# Redesigning a nanobody against a bacterial DNA repair methyltransferase

The target was a bacterial methylated-DNA--[protein]-cysteine S-methyltransferase.

Target sequence: MKKYPPFYQKAWKACMTIPPGQTRSYKWLAARAGNPKAARAAAIAMKNNPFAPLVPCHRVIRSDGSLGGYSGPGGIKRKMRLLRKESQRKKSNQ

Starting nanobody, numbered sequentially along the chain: QVQLVESGGGLVQAGGSLRLSCAASGSIFSDAIMGWYRQAPGKQRELVAAILGESLTLYADSVKGRFTLSRDNAKNTVYLQMNSLKPEDTAVYYCNVDQEKDYWGQGTQVTVSS

Co-folded model of the target and the binder:
Amino acid sequence: MKKYPPFYQKAWKACMTIPPGQTRSYKWLAARAGNPKAARAAAIAMKNNPFAPLVPCHRVIRSDGSLGGYSGPGGIKRKMRLLRKESQRKKSNQ
Amino acid sequence: QVQLVESGGGLVQAGGSLRLSCAASGSIFSDAIMGWYRQAPGKQRELVAAILGESLTLYADSVKGRFTLSRDNAKNTVYLQMNSLKPEDTAVYYCNVDQEKDYWGQGTQVTVSS
């Protein structure tokens, strides 16, 4: 049953639409969740994500290209390695 | 086969600045993660800063705002500009290239006196 704020639920659903090998900003996520000014709340929703890896919060980064926070096991380096691994699926010419 | 040559360490007073360089040679992948770790005596090696490919960066919270990682893609060289240095920044700093495996430099000592 849904005990989470509706904004968190919308943010998690938007996050699920990000394909492997792509990233989106927290600002994009907030807009997709219905409140384009709520990028900080979107970041908190990703931090509190109870549905990893089904909700792929590692695909959400800051608009300036920095990774932002990551509180899961393996730390922020794991987020980098996951992103690299997903982009490697397209290697064809190297 | 990757070789890493570190430079720029030394002794500096608190509040000062140093710039570390790491020149990487050999087969460097376009999606290599390059960066810096540090290790103080009796402590575990910790990540300081890293960059994935050309643009995705991270910094440890303890150095954010004071240290800046940059990369010269033409030379496969990464730089760590360290400003507002504190005694707790004293450590051996290791360059790291993470691609098919981890490659490490020999380390360069940074000592910050009060």

All structures were computed, and each change was judged from a predicted interface, not from a measurement.

1. I51Y/D98Y ranked lower than the starting design. Neither the original nor this mutant, with tyrosines in CDR2 and CDR3, could be placed reliably on the target, so contacts offered no explanation. Both changes were dropped.

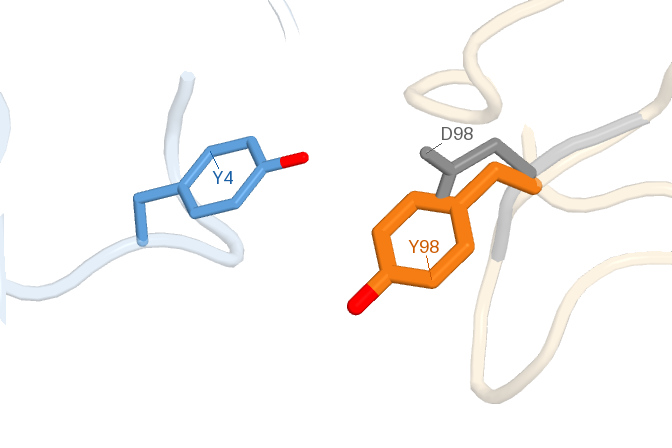
D98Y near target Tyr4, with the old binder overlaid on the new pose; old side chains are gray, new ones orange and target residues blue. In every panel, a dashed line is a polar contact in that particular model; the description keeps to bonds found in a majority of the models.

2. S55R/D98E gave a predicted gain and became the working design. The nanobody now had a credible pose, in which CDR3's Glu98 formed salt bridges with target Lys77 and Arg81, while CDR2's Arg55 only grazed target Asp64 and Gly65. Glutamate's extra reach toward the basic helix may have helped, though neither change was tested alone.

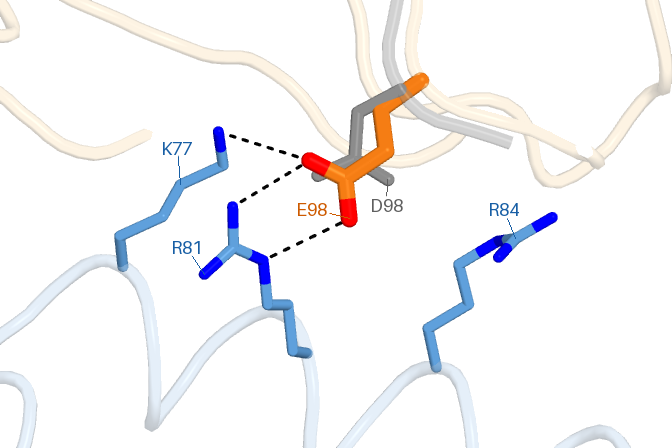
D98E with target Lys77, Arg81 and Arg84.

3. L58W scored above the working design and was kept. In CDR2, leucine had touched target Leu67, Ile76, Lys77 and Met80, whereas tryptophan rested against Ile76 alone. Target Arg84 also switched partners, from the binder's Asp31 to its Glu98. These contacts did not readily explain the gain.

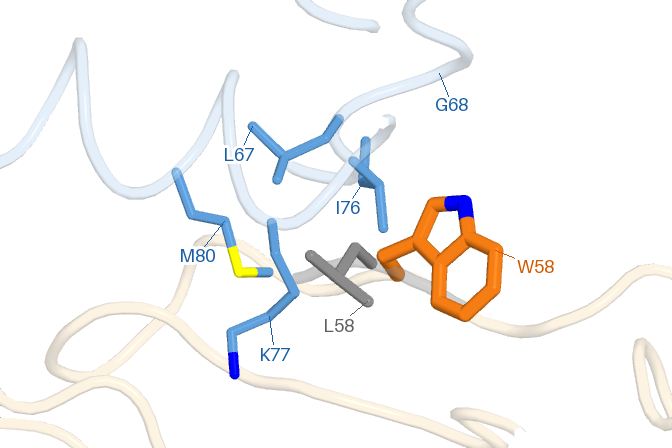
L58W with target Leu67, Gly68, Ile76, Lys77 and Met80.

4. I33L/L56Q ranked worse and was set aside. CDR1's Ile33 had lain against target Lys77, Met80, Arg81 and Arg84, but leucine reached only the first two. In CDR2, Gln56 kept leucine's contact with target Leu67 and lost Gly65. Either the altered shape or the added polarity could have been responsible.

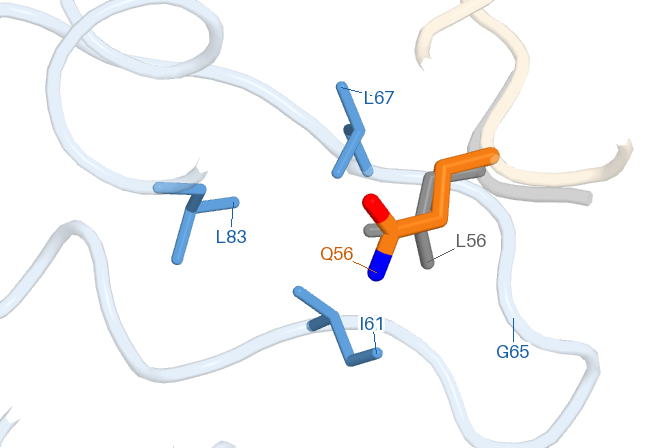
L56Q with target Ile61, Gly65, Leu67 and Leu83.

5. I33L/A50G brought a large predicted loss, and the pose became uncertain. The binder's Ile33 and CDR2's Ala50 had both touched target Met80. Reshaping one while removing the other's methyl group may have left that methionine poorly covered.

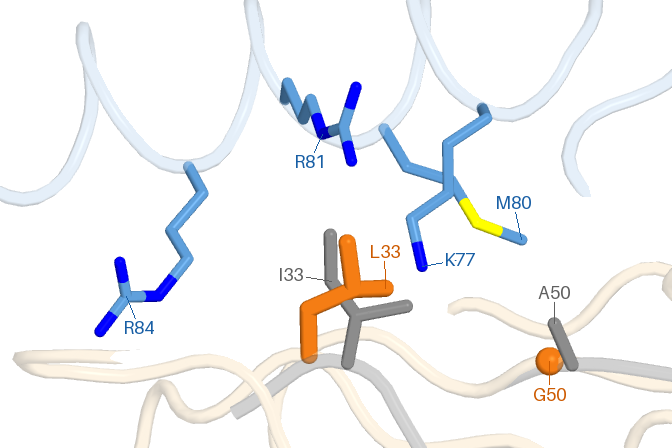
I33L and A50G with target Lys77, Met80, Arg81 and Arg84.

6. I51M/L52Q scored below the working design. Binder position 51 only brushed target Met80 with either side chain. Next to it, Leu52 had contacted target Met80 and Arg84, and glutamine retained only Arg84. Lost hydrophobic contact at 52 was a plausible cause, though not an isolated one.

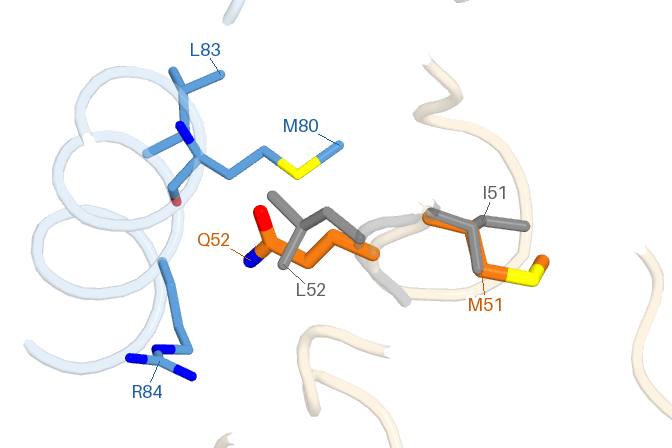
L52Q and I51M with target Met80, Leu83 and Arg84.

7. D31G/I33F was predicted to diminish binding sharply, leaving no dependable pose. The binder's Asp31 had leaned on target Arg84 and hydrogen-bonded to Gln88. Glycine removed that side chain, while phenylalanine put a bulky ring where Ile33 had fitted along the helix. Either could have unsettled CDR1.

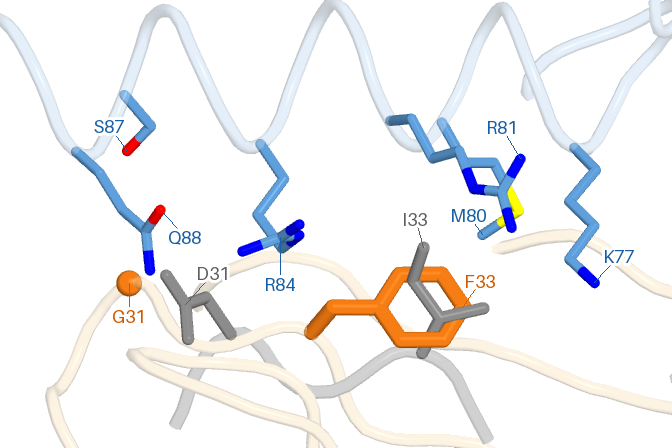
I33F and D31G with target Lys77, Met80, Arg81, Arg84, Ser87 and Gln88.

8. R55K ranked about level with the working design. Arginine and lysine both made only glancing contact with target Gly65, suggesting that little depended on this side chain. Arg55 stayed.

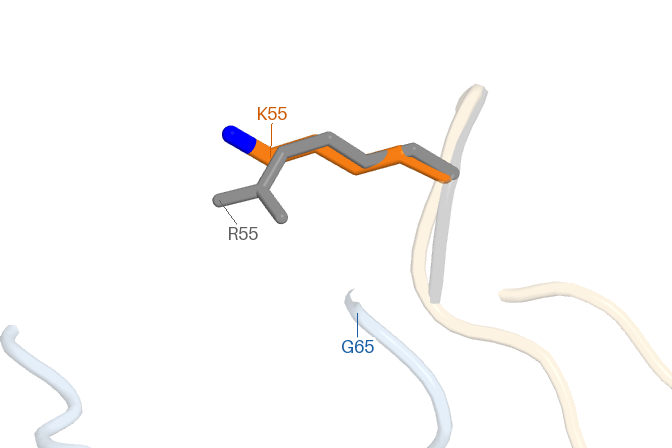
R55K with target Gly65.

9. A50M/T57H produced a large predicted gain and became the working design. Ala50 had reached only target Met80, but methionine extended to Ile76 and Lys77 too. In CDR2, His57 preserved threonine's backbone hydrogen bonds to target Gly65 and Leu67 and added contacts along Asp64, Gly65 and Ser66. Both larger side chains appeared to fill unused space. Elsewhere, the binder's Asp31 regained its salt bridge with target Arg84, and Arg55 hydrogen-bonded to target Thr23.

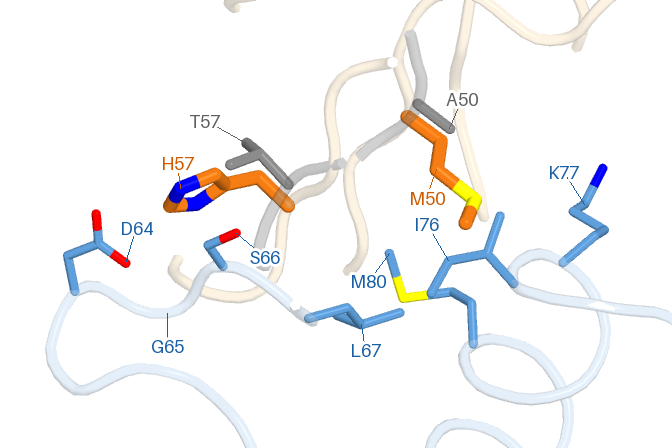
T57H and A50M with target Asp64, Gly65, Ser66, Leu67, Ile76, Lys77 and Met80.

10. I33N/H57R ranked far lower, and its placement was unreliable. Asparagine put a polar group where the binder's Ile33 had covered target Met80 and the stems of nearby basic residues. Arginine replaced the compact ring lying against the target loop. The two effects could not be separated.

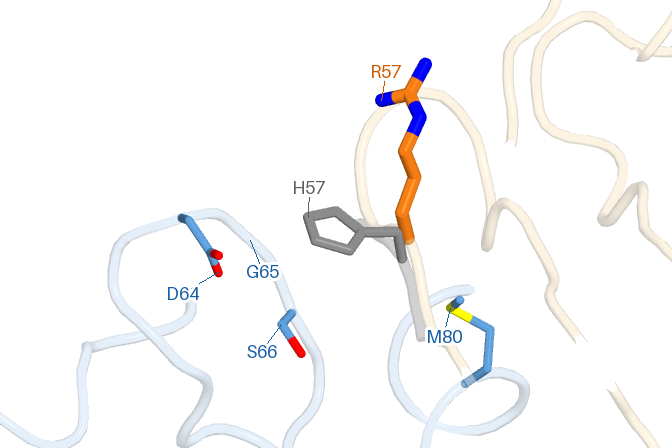
H57R, overlaid on the earlier design's pose, with target Asp64, Gly65, Ser66 and Met80.

11. L52F/R55Q left the ranking essentially unchanged and was not adopted. Phe52 contacted target Met80 and Arg84, as leucine had. Gln55 gave up arginine's hydrogen bond to target Thr23 and merely skimmed Asp64 and Gly65. Unless the changes offset each other, position 52 accepted a ring and that bond mattered little.

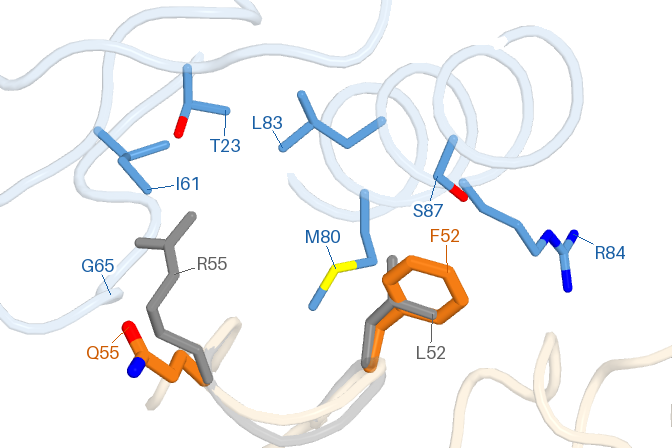
L52F and R55Q with target Thr23, Ile61, Gly65, Met80, Leu83, Arg84 and Ser87.

12. L52I/L56F scored far below the working design. Ile52 traded target Arg84 for Leu67. Leu56 had nestled against target Leu67, Met80 and Leu83, while phenylalanine lost Met80 and reached toward Thr23 and Ile61. The binder's Met50 also came away from target Ile76 and Lys77, so the new shapes may have shifted CDR2 out of its best fit.

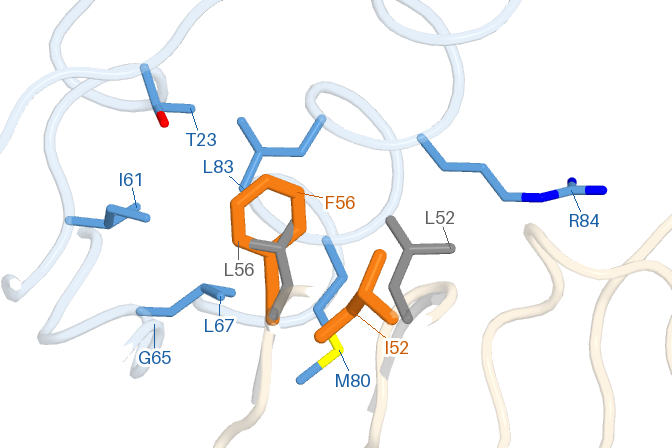
L56F and L52I with target Thr23, Ile61, Gly65, Leu67, Met80, Leu83 and Arg84.

13. H57S caused a large predicted loss. Serine kept the backbone hydrogen bond to target Leu67 but lost the one to Gly65, along with histidine's contacts across Asp64, Gly65 and Ser66. This lone change suggested that the ring helped seat CDR2 against the target loop.

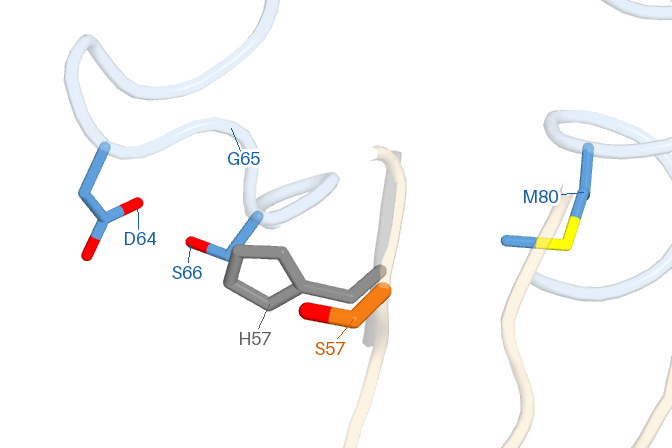
H57S with target Asp64, Gly65, Ser66 and Met80.

14. L56Y ranked far worse, with no trustworthy pose. Leucine had occupied the hydrophobic patch of target Leu67, Met80 and Leu83. Tyrosine was probably too large or too polar for it, consistent with the losses in the mutants carrying Phe56 and Gln56.

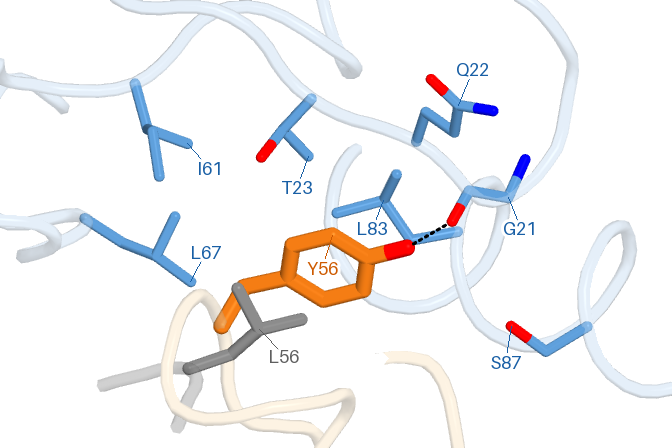
L56Y with target Gly21, Gln22, Thr23, Ile61, Leu67, Leu83 and Ser87.

15. M50A/R55T was predicted to diminish binding greatly. Alanine again touched only target Met80, giving up Ile76 and Lys77, and Thr55 lost the hydrogen bond to target Thr23. Because position 55 had seemed tolerant of lysine and glutamine, losing Met50 was the likelier cause.

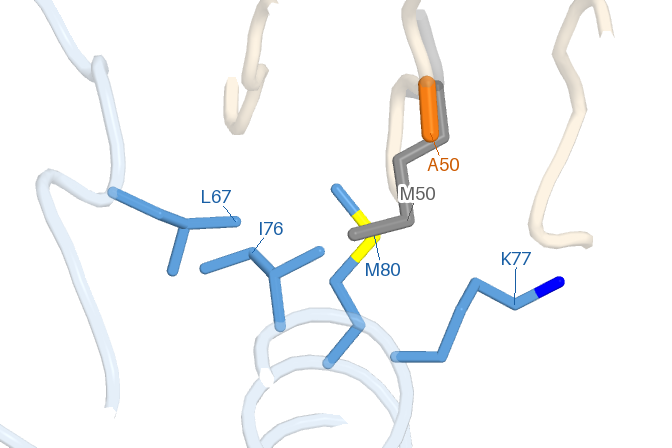
M50A with target Leu67, Ile76, Lys77 and Met80.

16. I33M/E98D ranked much lower than the working design. Met33 touched the same target residues as isoleucine, and Asp98 kept the salt bridges to target Lys77 and Arg81 while adding one to Arg84. However, the binder's Met50 lost target Ile76 and Lys77, Asp31 lost its salt bridge, and framework Lys64 approached the like-charged target Arg62. The extra charge pair apparently did not make up for a poorer fit elsewhere.

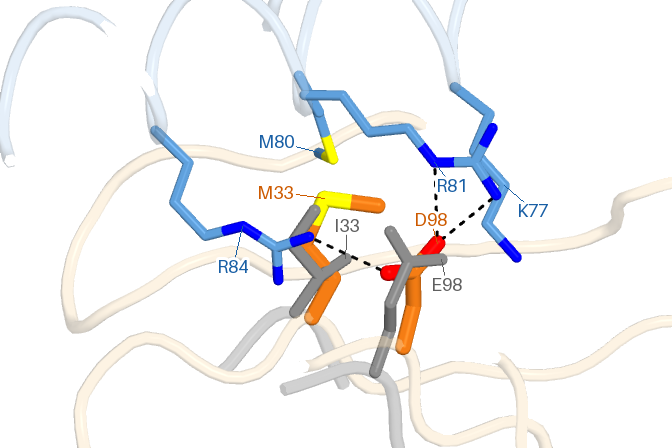
I33M and E98D with target Lys77, Met80, Arg81 and Arg84.

The best design was mutant 9, carrying A50M/S55R/T57H/L58W/D98E. It ranked far above the start, with a moderately confident predicted interface.

Final sequence: QVQLVESGGGLVQAGGSLRLSCAASGSIFSDAIMGWYRQAPGKQRELVAMILGERLHWYADSVKGRFTLSRDNAKNTVYLQMNSLKPEDTAVYYCNVEQEKDYWGQGTQVTVSS

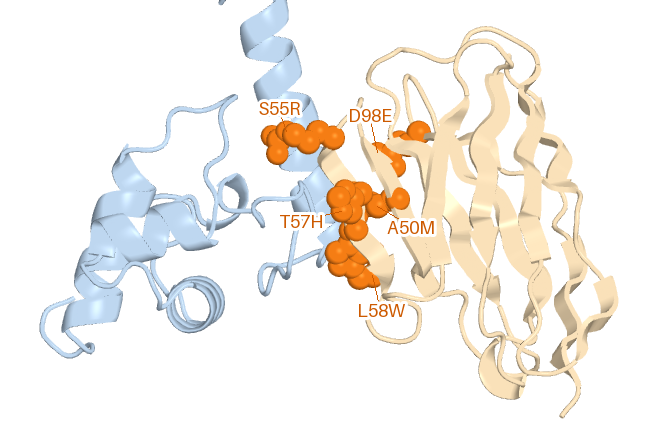
The final complex, with the target pale blue, the binder pale orange and side chains that differ from the start as orange spheres.

The predictions favored a binder that covered the hydrophobic surface around target Met80 with well-fitting side chains. That meant isoleucine at binder position 33, a long methionine at 50, leucine or perhaps phenylalanine at 52, and leucine at 56. Tryptophan was preferred at 58, where it finally lay against target Leu67 and Ile76 and hydrogen-bonded to the Gly68 backbone. Beside it, histidine at 57 covered the target's Asp64 to Ser66 loop while pairing backbone to backbone.

The target's basic helix suited acidic partners, with the binder's Glu98 facing Lys77 and Arg81 and its Asp31 facing Arg84. Binder Tyr37 and Gln99 added hydrogen bonds but were never varied, and position 55 looked comparatively forgiving.

The predictions argued against shrinking positions 50 or 57 and against aromatic or polar residues at 56. Every mutant that replaced Ile33 also ranked lower, though always alongside a second change.